Client: The target is a DUF4351 domain-containing protein from Moorena.

Target sequence: MQESVVYQRIIRQGLEQGKRNEVKLIIRLLNRRLGQINPQLQNQIEELSFDQLEDLGEALLDFETEVDLTNWLHQFRDK

Starting nanobody, numbered sequentially: QVQLVESGGGLVQAEGSLRLSCLVSGDVSIYLFMGWYRQAPGKQREFVARINRFGGTKYADSVRGRFTISKDNSKKTLYLQMGSLQPEDTAVYYCRLLGLGGYWGQGTQVTVSS

The two are predicted to dock like this:
């Protein structure tokens, strides 16, 4: 019986929901600090890992403009 | 409003241990992580450790293997177990919660004597 497969699926679903919740919180924090941000930037934030989202959470407290967010995100983009 | 109250700091000899606590009170329905930062005299405040709502942790390289962050959700308390302490760990340690805003405690002094 494949109980480990079911268990692994449950764990993955919980991690994915957790990430969606972190993205929502990051967007809320950015909106409070910068005003509503560009939707393309929101899409980039949704692609970040847990660690990157939490690094962004720390960094955004020092942002003054949307350009600060754009600059911060550039460190993770390929050309 | 969110309040963070640290305790557990003090004077300890090198190679000793301390456990810091941070009691979280107020309306904390949404947060990204809780963590510990420290600031030694004349230096910038630096990251020590953080833990997210799901138990994921991250540590500064300088403390990895010596410090352990944990939380007790039922007691609304964040902990930092500090082992193998060295004089360079001397600093004011701050509890942090990153939620709807960035919150800091008032800090607790840790002094490690040689």
């Amino acid at each position: 019986m494949q109980e480990s497969v079911v268990y692994q699926r449950i764990i993955r679903q919980g991690l994915e929901q957790g990430k969606r919740n972190e993205v929502k919180l990051i967007i809320r924090l950015l909106n409070r600090r910068l005003g509503q941000i560009n939707p393309q930037l929101q899409n980039q934030i949704e692609e970040l890992s847990f660690d990157q989202l939490e690094d962004l959470g720390e960094a955004l407290l020092d942002f003054e403009t949307e350009v600060d967010l754009t600059n911060w995100l550039h460190q993770f983009r390929d050309k | 409003q969110v309040q963070l109250v640290e305790s557990g700091g003090g004077l300890v000899q090198a190679e000793g241990s301390l456990r810091l606590s941070c009691l979280v009170s107020g309306d904390v329905s949404i947060y990204l992580f809780m963590g510990w930062y420290r600031q030694a005299p004349g230096k910038q405040r630096e990251f020590v450790a953080r833990i997210n709502r799901f138990g994921g942790t991250k540590y500064a390289d300088s403390v990895r293997g010596r410090f352990t962050i944990s939380k007790d959700n039922s007691k609304k308390t964040l902990y930092l177990q500090m082992g193998s302490l060295q004089p360079e760990d001397t600093a004011v340690y701050y509890c942090r919660l990153l939620g709807l805003g960035g919150y800091w405690g008032q800090g607790t002094q840790v002094t490690v004597s040689s």

Consultant: The structures and outcomes here come from a model and remain experimentally unverified.

Client: What does Arg50Tyr/Arg96Trp do to the nanobody?

Consultant: It is predicted to be deleterious. Aromatic rings replace positive charges in CDR2 and CDR3, but neither design settles convincingly on the target, so contacts cannot explain the drop. The starting design remains the reference.

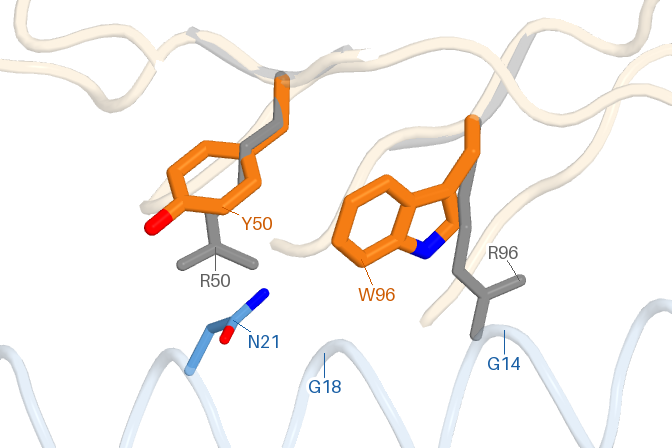
Arg50Tyr/Arg96Trp near target Gly14, Gly18 and Asn21, with the old binder overlaid on the new pose (old side chains gray, new orange, target blue). The close-ups each come from a single predicted structure, whose polar contacts are dashed; only those that persist from model to model count as bonds in the text.

Client: And Gly101Arg/Gly102Ser, in CDR3?

Consultant: That is predicted to be neutral. Two flexible glycines gain side chains, yet the nanobody's placement stays uncertain, and neither swap is kept.

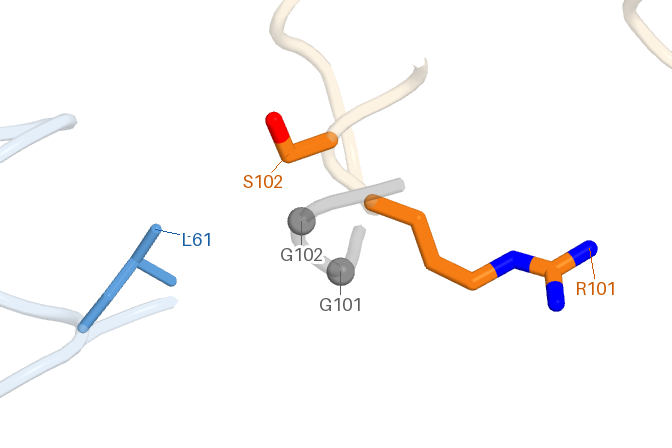
Gly101Arg/Gly102Ser with target Leu61.

Client: How does Ile30Asp/Leu100Trp fare?

Consultant: The modelled interface improves, and this variant becomes the reference. A credible pose emerges, with Asp30 in CDR1 forming a salt bridge to target Arg28. Trp100 in CDR3 lies against target Leu25, Arg28, Leu29 and Arg32, where leucines and long arginine stems suit a broad ring. Either swap could be responsible.

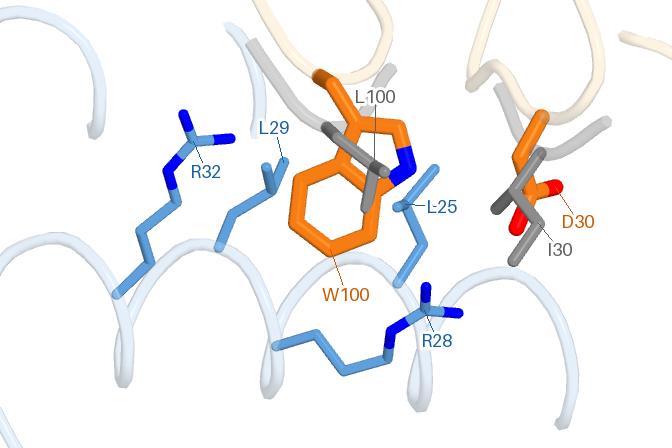
Ile30Asp/Leu100Trp with target Leu25, Arg28, Leu29 and Arg32.

Client: What about Phe54Ile/Trp100Leu?

Consultant: It scores far above the reference and replaces it. In CDR2, Phe54 touched target Gly18 and Phe50, while the smaller Ile54 retains Phe50. Leu100 keeps target Leu25 and Arg28 but gives up Leu29 and Arg32. Binder Phe33 also gains packing against target Glu58. Since both swapped residues touch less, the gain may reflect better overall seating.

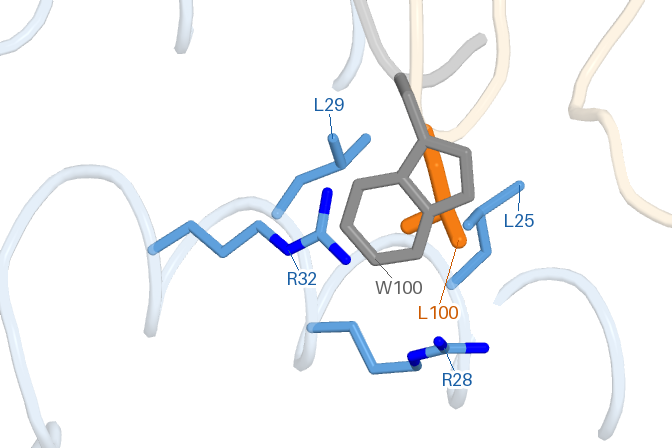
Trp100Leu with target Leu25, Arg28, Leu29 and Arg32.

Client: What happens with Arg50Glu/Asn52Gln, in CDR2?

Consultant: The modelled interface deteriorates sharply, leaving no reliable pose. Binder Arg50 made salt bridges to target Asp51, Glu54 and Asp55 and hydrogen-bonded to the Asp51 backbone, while binder Asn52 hydrogen-bonded to Glu54. Glutamate would probably be repelled by this acidic patch, and the longer glutamine may misplace its amide.

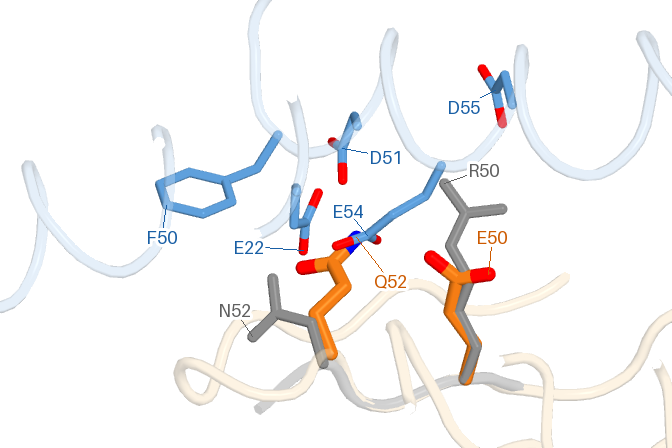
Arg50Glu/Asn52Gln overlaid on the reference pose, with target Glu22, Phe50, Asp51, Glu54 and Asp55.

Client: And Asp30Glu/Leu32Ala, in CDR1?

Consultant: This is predicted to be strongly deleterious, and the placement becomes uncertain. Binder Leu32 nestled against target Glu22, Leu25 and Ile26, a partly hydrophobic surface that alanine may be too short to cover. Glu30 preserves the charge that paired with target Arg28, but changes its reach.

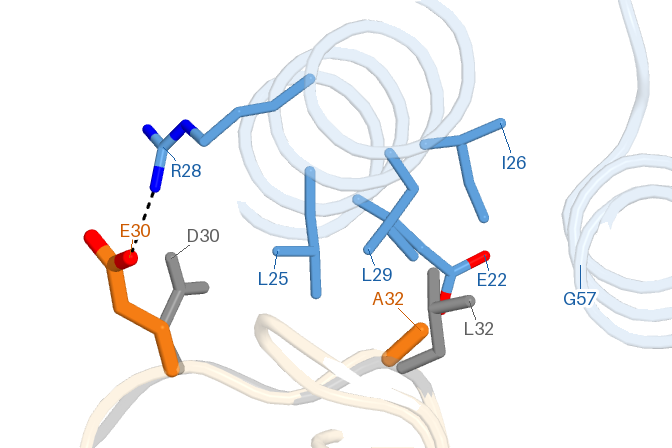
Asp30Glu/Leu32Ala with target Glu22, Leu25, Ile26, Arg28, Leu29 and Gly57.

Client: How about Leu32Gln/Phe33Leu in the same loop?

Consultant: It scores far below the reference, without a dependable pose. Glutamine brings a polar amide to the spot beside target Leu25 and Ile26. Leucine removes the flat ring that rested on target Glu54 and Glu58. Either could plausibly loosen the packing.

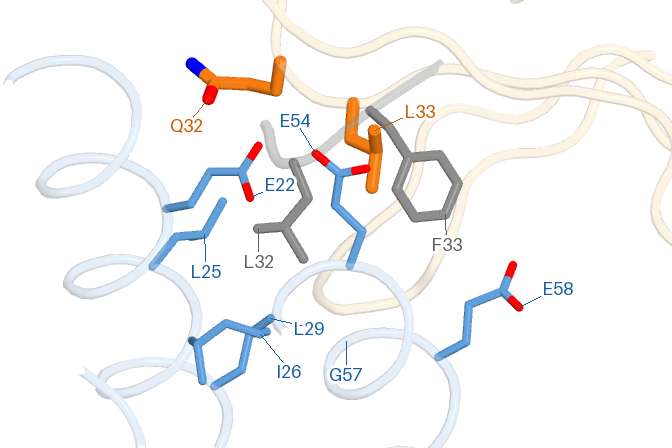
Leu32Gln/Phe33Leu overlaid on the reference pose, with target Glu22, Leu25, Ile26, Leu29, Glu54, Gly57 and Glu58.

Client: What does Ile54Lys/Gly99Tyr give?

Consultant: A large predicted loss, with no clear docking. Lysine puts a charge where binder Ile54 met the ring of target Phe50. In CDR3, Gly99 only grazed target Leu25 and Leu29, and there may be too little room for tyrosine.

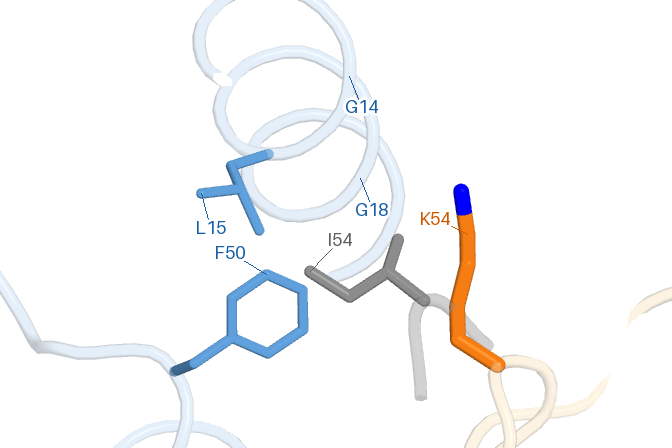
Ile54Lys with target Gly14, Leu15, Gly18 and Phe50.

Client: And Asp30Arg/Ile54Asp?

Consultant: The modelled interface deteriorates badly and loses its defined pose. Binder Arg30 would face the like-charged target Arg28, and binder Asp54 would trade hydrophobic contact with target Phe50 for a carboxylate that is costly to bury. Their effects cannot be separated.

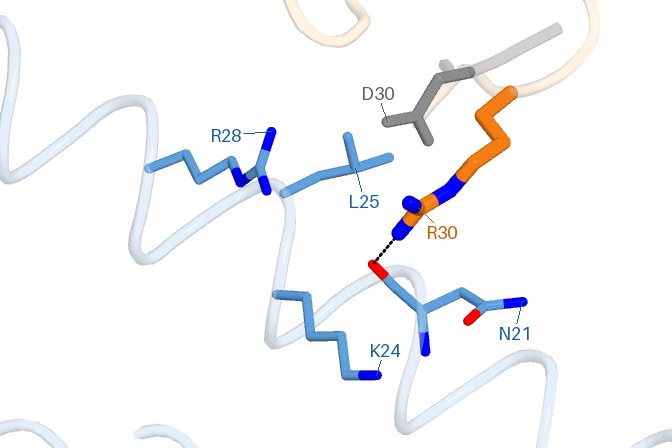
Asp30Arg with target Asn21, Lys24, Leu25 and Arg28.

Client: What comes of Gly56Leu/Leu100Trp?

Consultant: It is predicted to be beneficial and becomes the reference. Gly56 in CDR2 had no lasting contact, whereas Leu56 joins Ile54 against target Phe50. Trp100 leaves target Leu25 but covers Arg28, Leu29 and Arg32, and makes a backbone hydrogen bond with Arg32. Binder Asn52 adds a hydrogen bond to target Glu22. Broader coverage probably helps, though tryptophan's share is unclear, since an earlier variant improved while removing it.

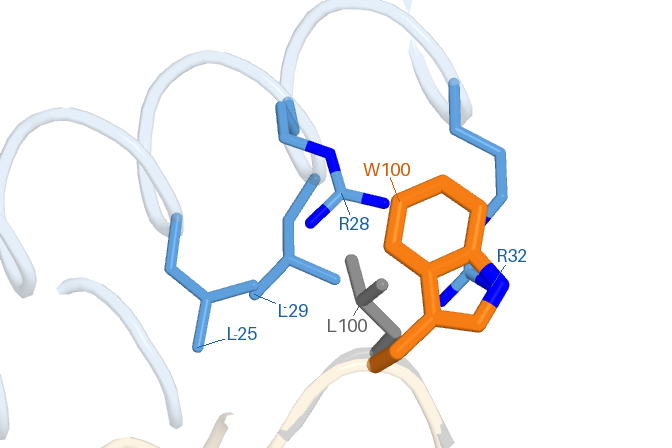
Leu100Trp with target Leu25, Arg28, Leu29 and Arg32.

Client: How does Tyr31Lys/Phe33Arg, in CDR1, compare?

Consultant: It scores far below the reference, and no convincing pose survives. Binder Tyr31 merely brushed target Leu25, while Phe33 lay on target Glu54 and Glu58. Arginine might seem suited to those acids, but the site may need a ring against their carbon stems. Lys31 could also contribute.

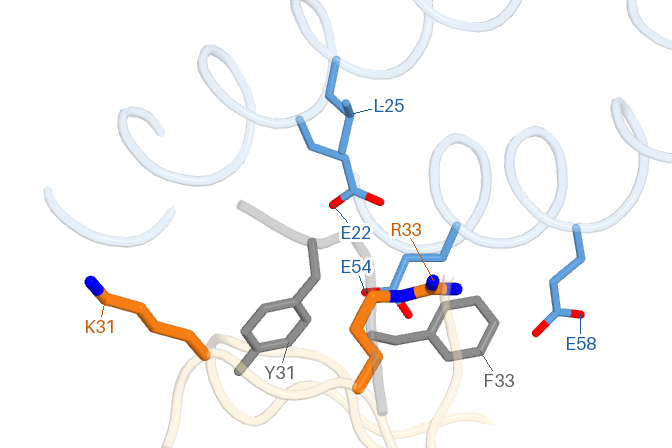
Tyr31Lys/Phe33Arg with target Glu22, Leu25, Glu54 and Glu58.

Client: And Asp30Asn/Arg96His?

Consultant: The prediction is neutral, so the reference stays. Binder Asn30 still touches target Leu25 but loses the salt bridge to Arg28. Binder His96 hydrogen-bonds to target Glu58 in place of arginine's salt bridge, and binder Leu98 picks up target Leu61. Neither bridge seems essential, although the new contacts may compensate.

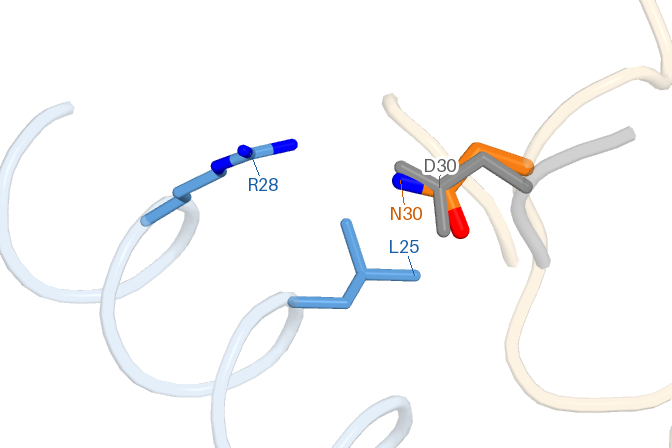
Asp30Asn with target Leu25 and Arg28.

Client: What about Tyr31Phe/Leu32Ile?

Consultant: The modelled interface deteriorates. Binder Phe31 skims target Leu25 as tyrosine did. Binder Ile32 keeps target Glu22, Leu25 and Ile26 and adds Glu54, while binder Leu98 reaches target Leu61. These contacts don't explain the decline, though isoleucine's different branching or the missing hydroxyl might.

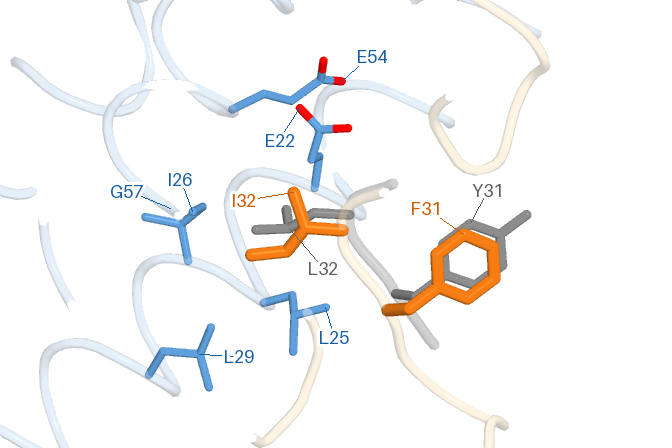
Tyr31Phe/Leu32Ile with target Glu22, Leu25, Ile26, Leu29, Glu54 and Gly57.

Client: And Arg50Asp/Ile54Leu?

Consultant: It is predicted to be strongly deleterious, with the docking left unresolved. Binder Asp50 would confront target Asp51, Glu54 and Asp55, making repulsion a likely cause. However, leucine also reshapes the side chain that fitted against target Leu15 and Phe50, so it cannot be assumed harmless.

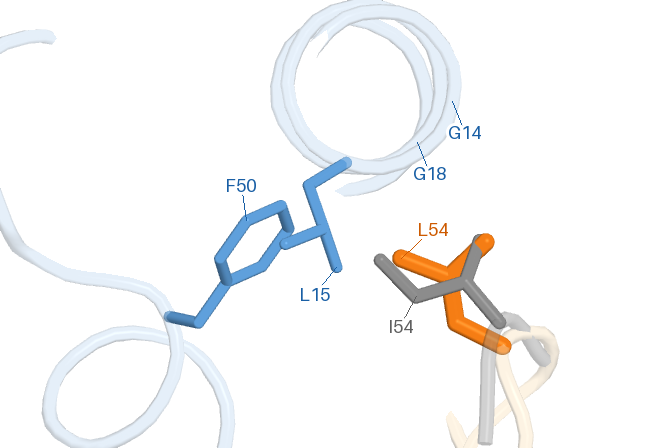
Ile54Leu with target Gly14, Leu15, Gly18 and Phe50.

Client: What does Arg50Tyr/Leu98Asn do?

Consultant: This variant falls far below the reference and has no trustworthy pose. Tyrosine cannot reproduce binder Arg50's salt bridges, which suggests that an uncharged residue may also serve the acidic patch poorly. In CDR3, polar asparagine replaces the leucine that rested on target Gly57 and Glu58, another possible cost.

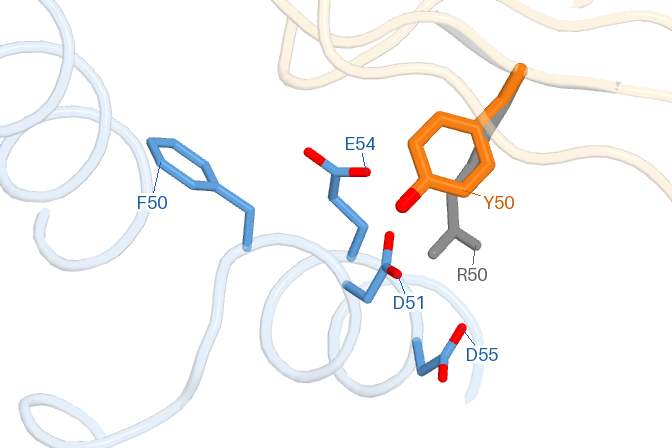
Arg50Tyr overlaid on the reference pose, with target Phe50, Asp51, Glu54 and Asp55.

Client: How about Asp30Ala/Lys58Arg?

Consultant: It scores about level with the reference and is not kept. Binder Ala30 loses the bridge to target Arg28 and hardly reaches Leu25. In CDR2, binder Arg58 preserves lysine's salt bridge to target Asp55, and binder Leu98 again meets target Leu61. The Arg28 pairing once more looks dispensable.

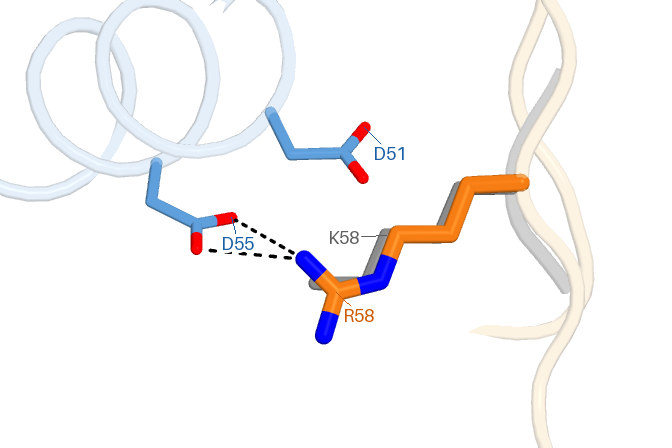
Lys58Arg with target Asp51 and Asp55.

Client: Which design comes out best?

Consultant: The one carrying Ile30Asp/Phe54Ile/Gly56Leu/Leu100Trp, which scores far above the start and has a confidently predicted interface.

Its sequence: QVQLVESGGGLVQAEGSLRLSCLVSGDVSDYLFMGWYRQAPGKQREFVARINRIGLTKYADSVRGRFTISKDNSKKTLYLQMGSLQPEDTAVYYCRLLGWGGYWGQGTQVTVSS

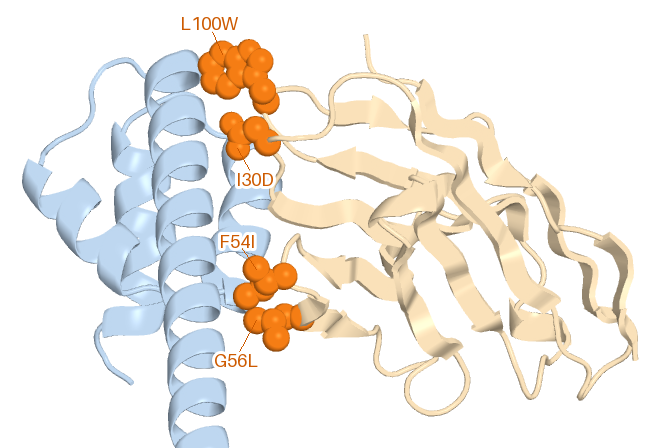
The final complex, with the target pale blue, the binder pale orange and side chains differing from the start as orange spheres.

Client: So what does this target want from a binder?

Consultant: The predictions favor polar partners for its acidic helical surface, flanked by hydrophobic packing, though paired swaps leave individual contributions uncertain. Binder Arg50 meets target Asp51, Glu54 and Asp55, supported by Asn52's hydrogen bonds and lysine or arginine at 58. Framework Tyr37 and Arg96 engage target Glu58.

For packing, they favor binder Leu32 against target Leu25 and Ile26, Phe33 and Leu98 beside target Glu58, and Ile54 and Leu56 on target Phe50. Tryptophan at binder position 100 covers target Arg28, Leu29 and Arg32, although leucine also works in the model. Position 30 accepts aspartate, asparagine or alanine.

They argue against losing binder Arg50, putting charge at 54, or making 32, 33 or 98 polar. Even conservative swaps at 32 and 54 appear in variants that score below the reference, so shape probably matters as well as hydrophobicity.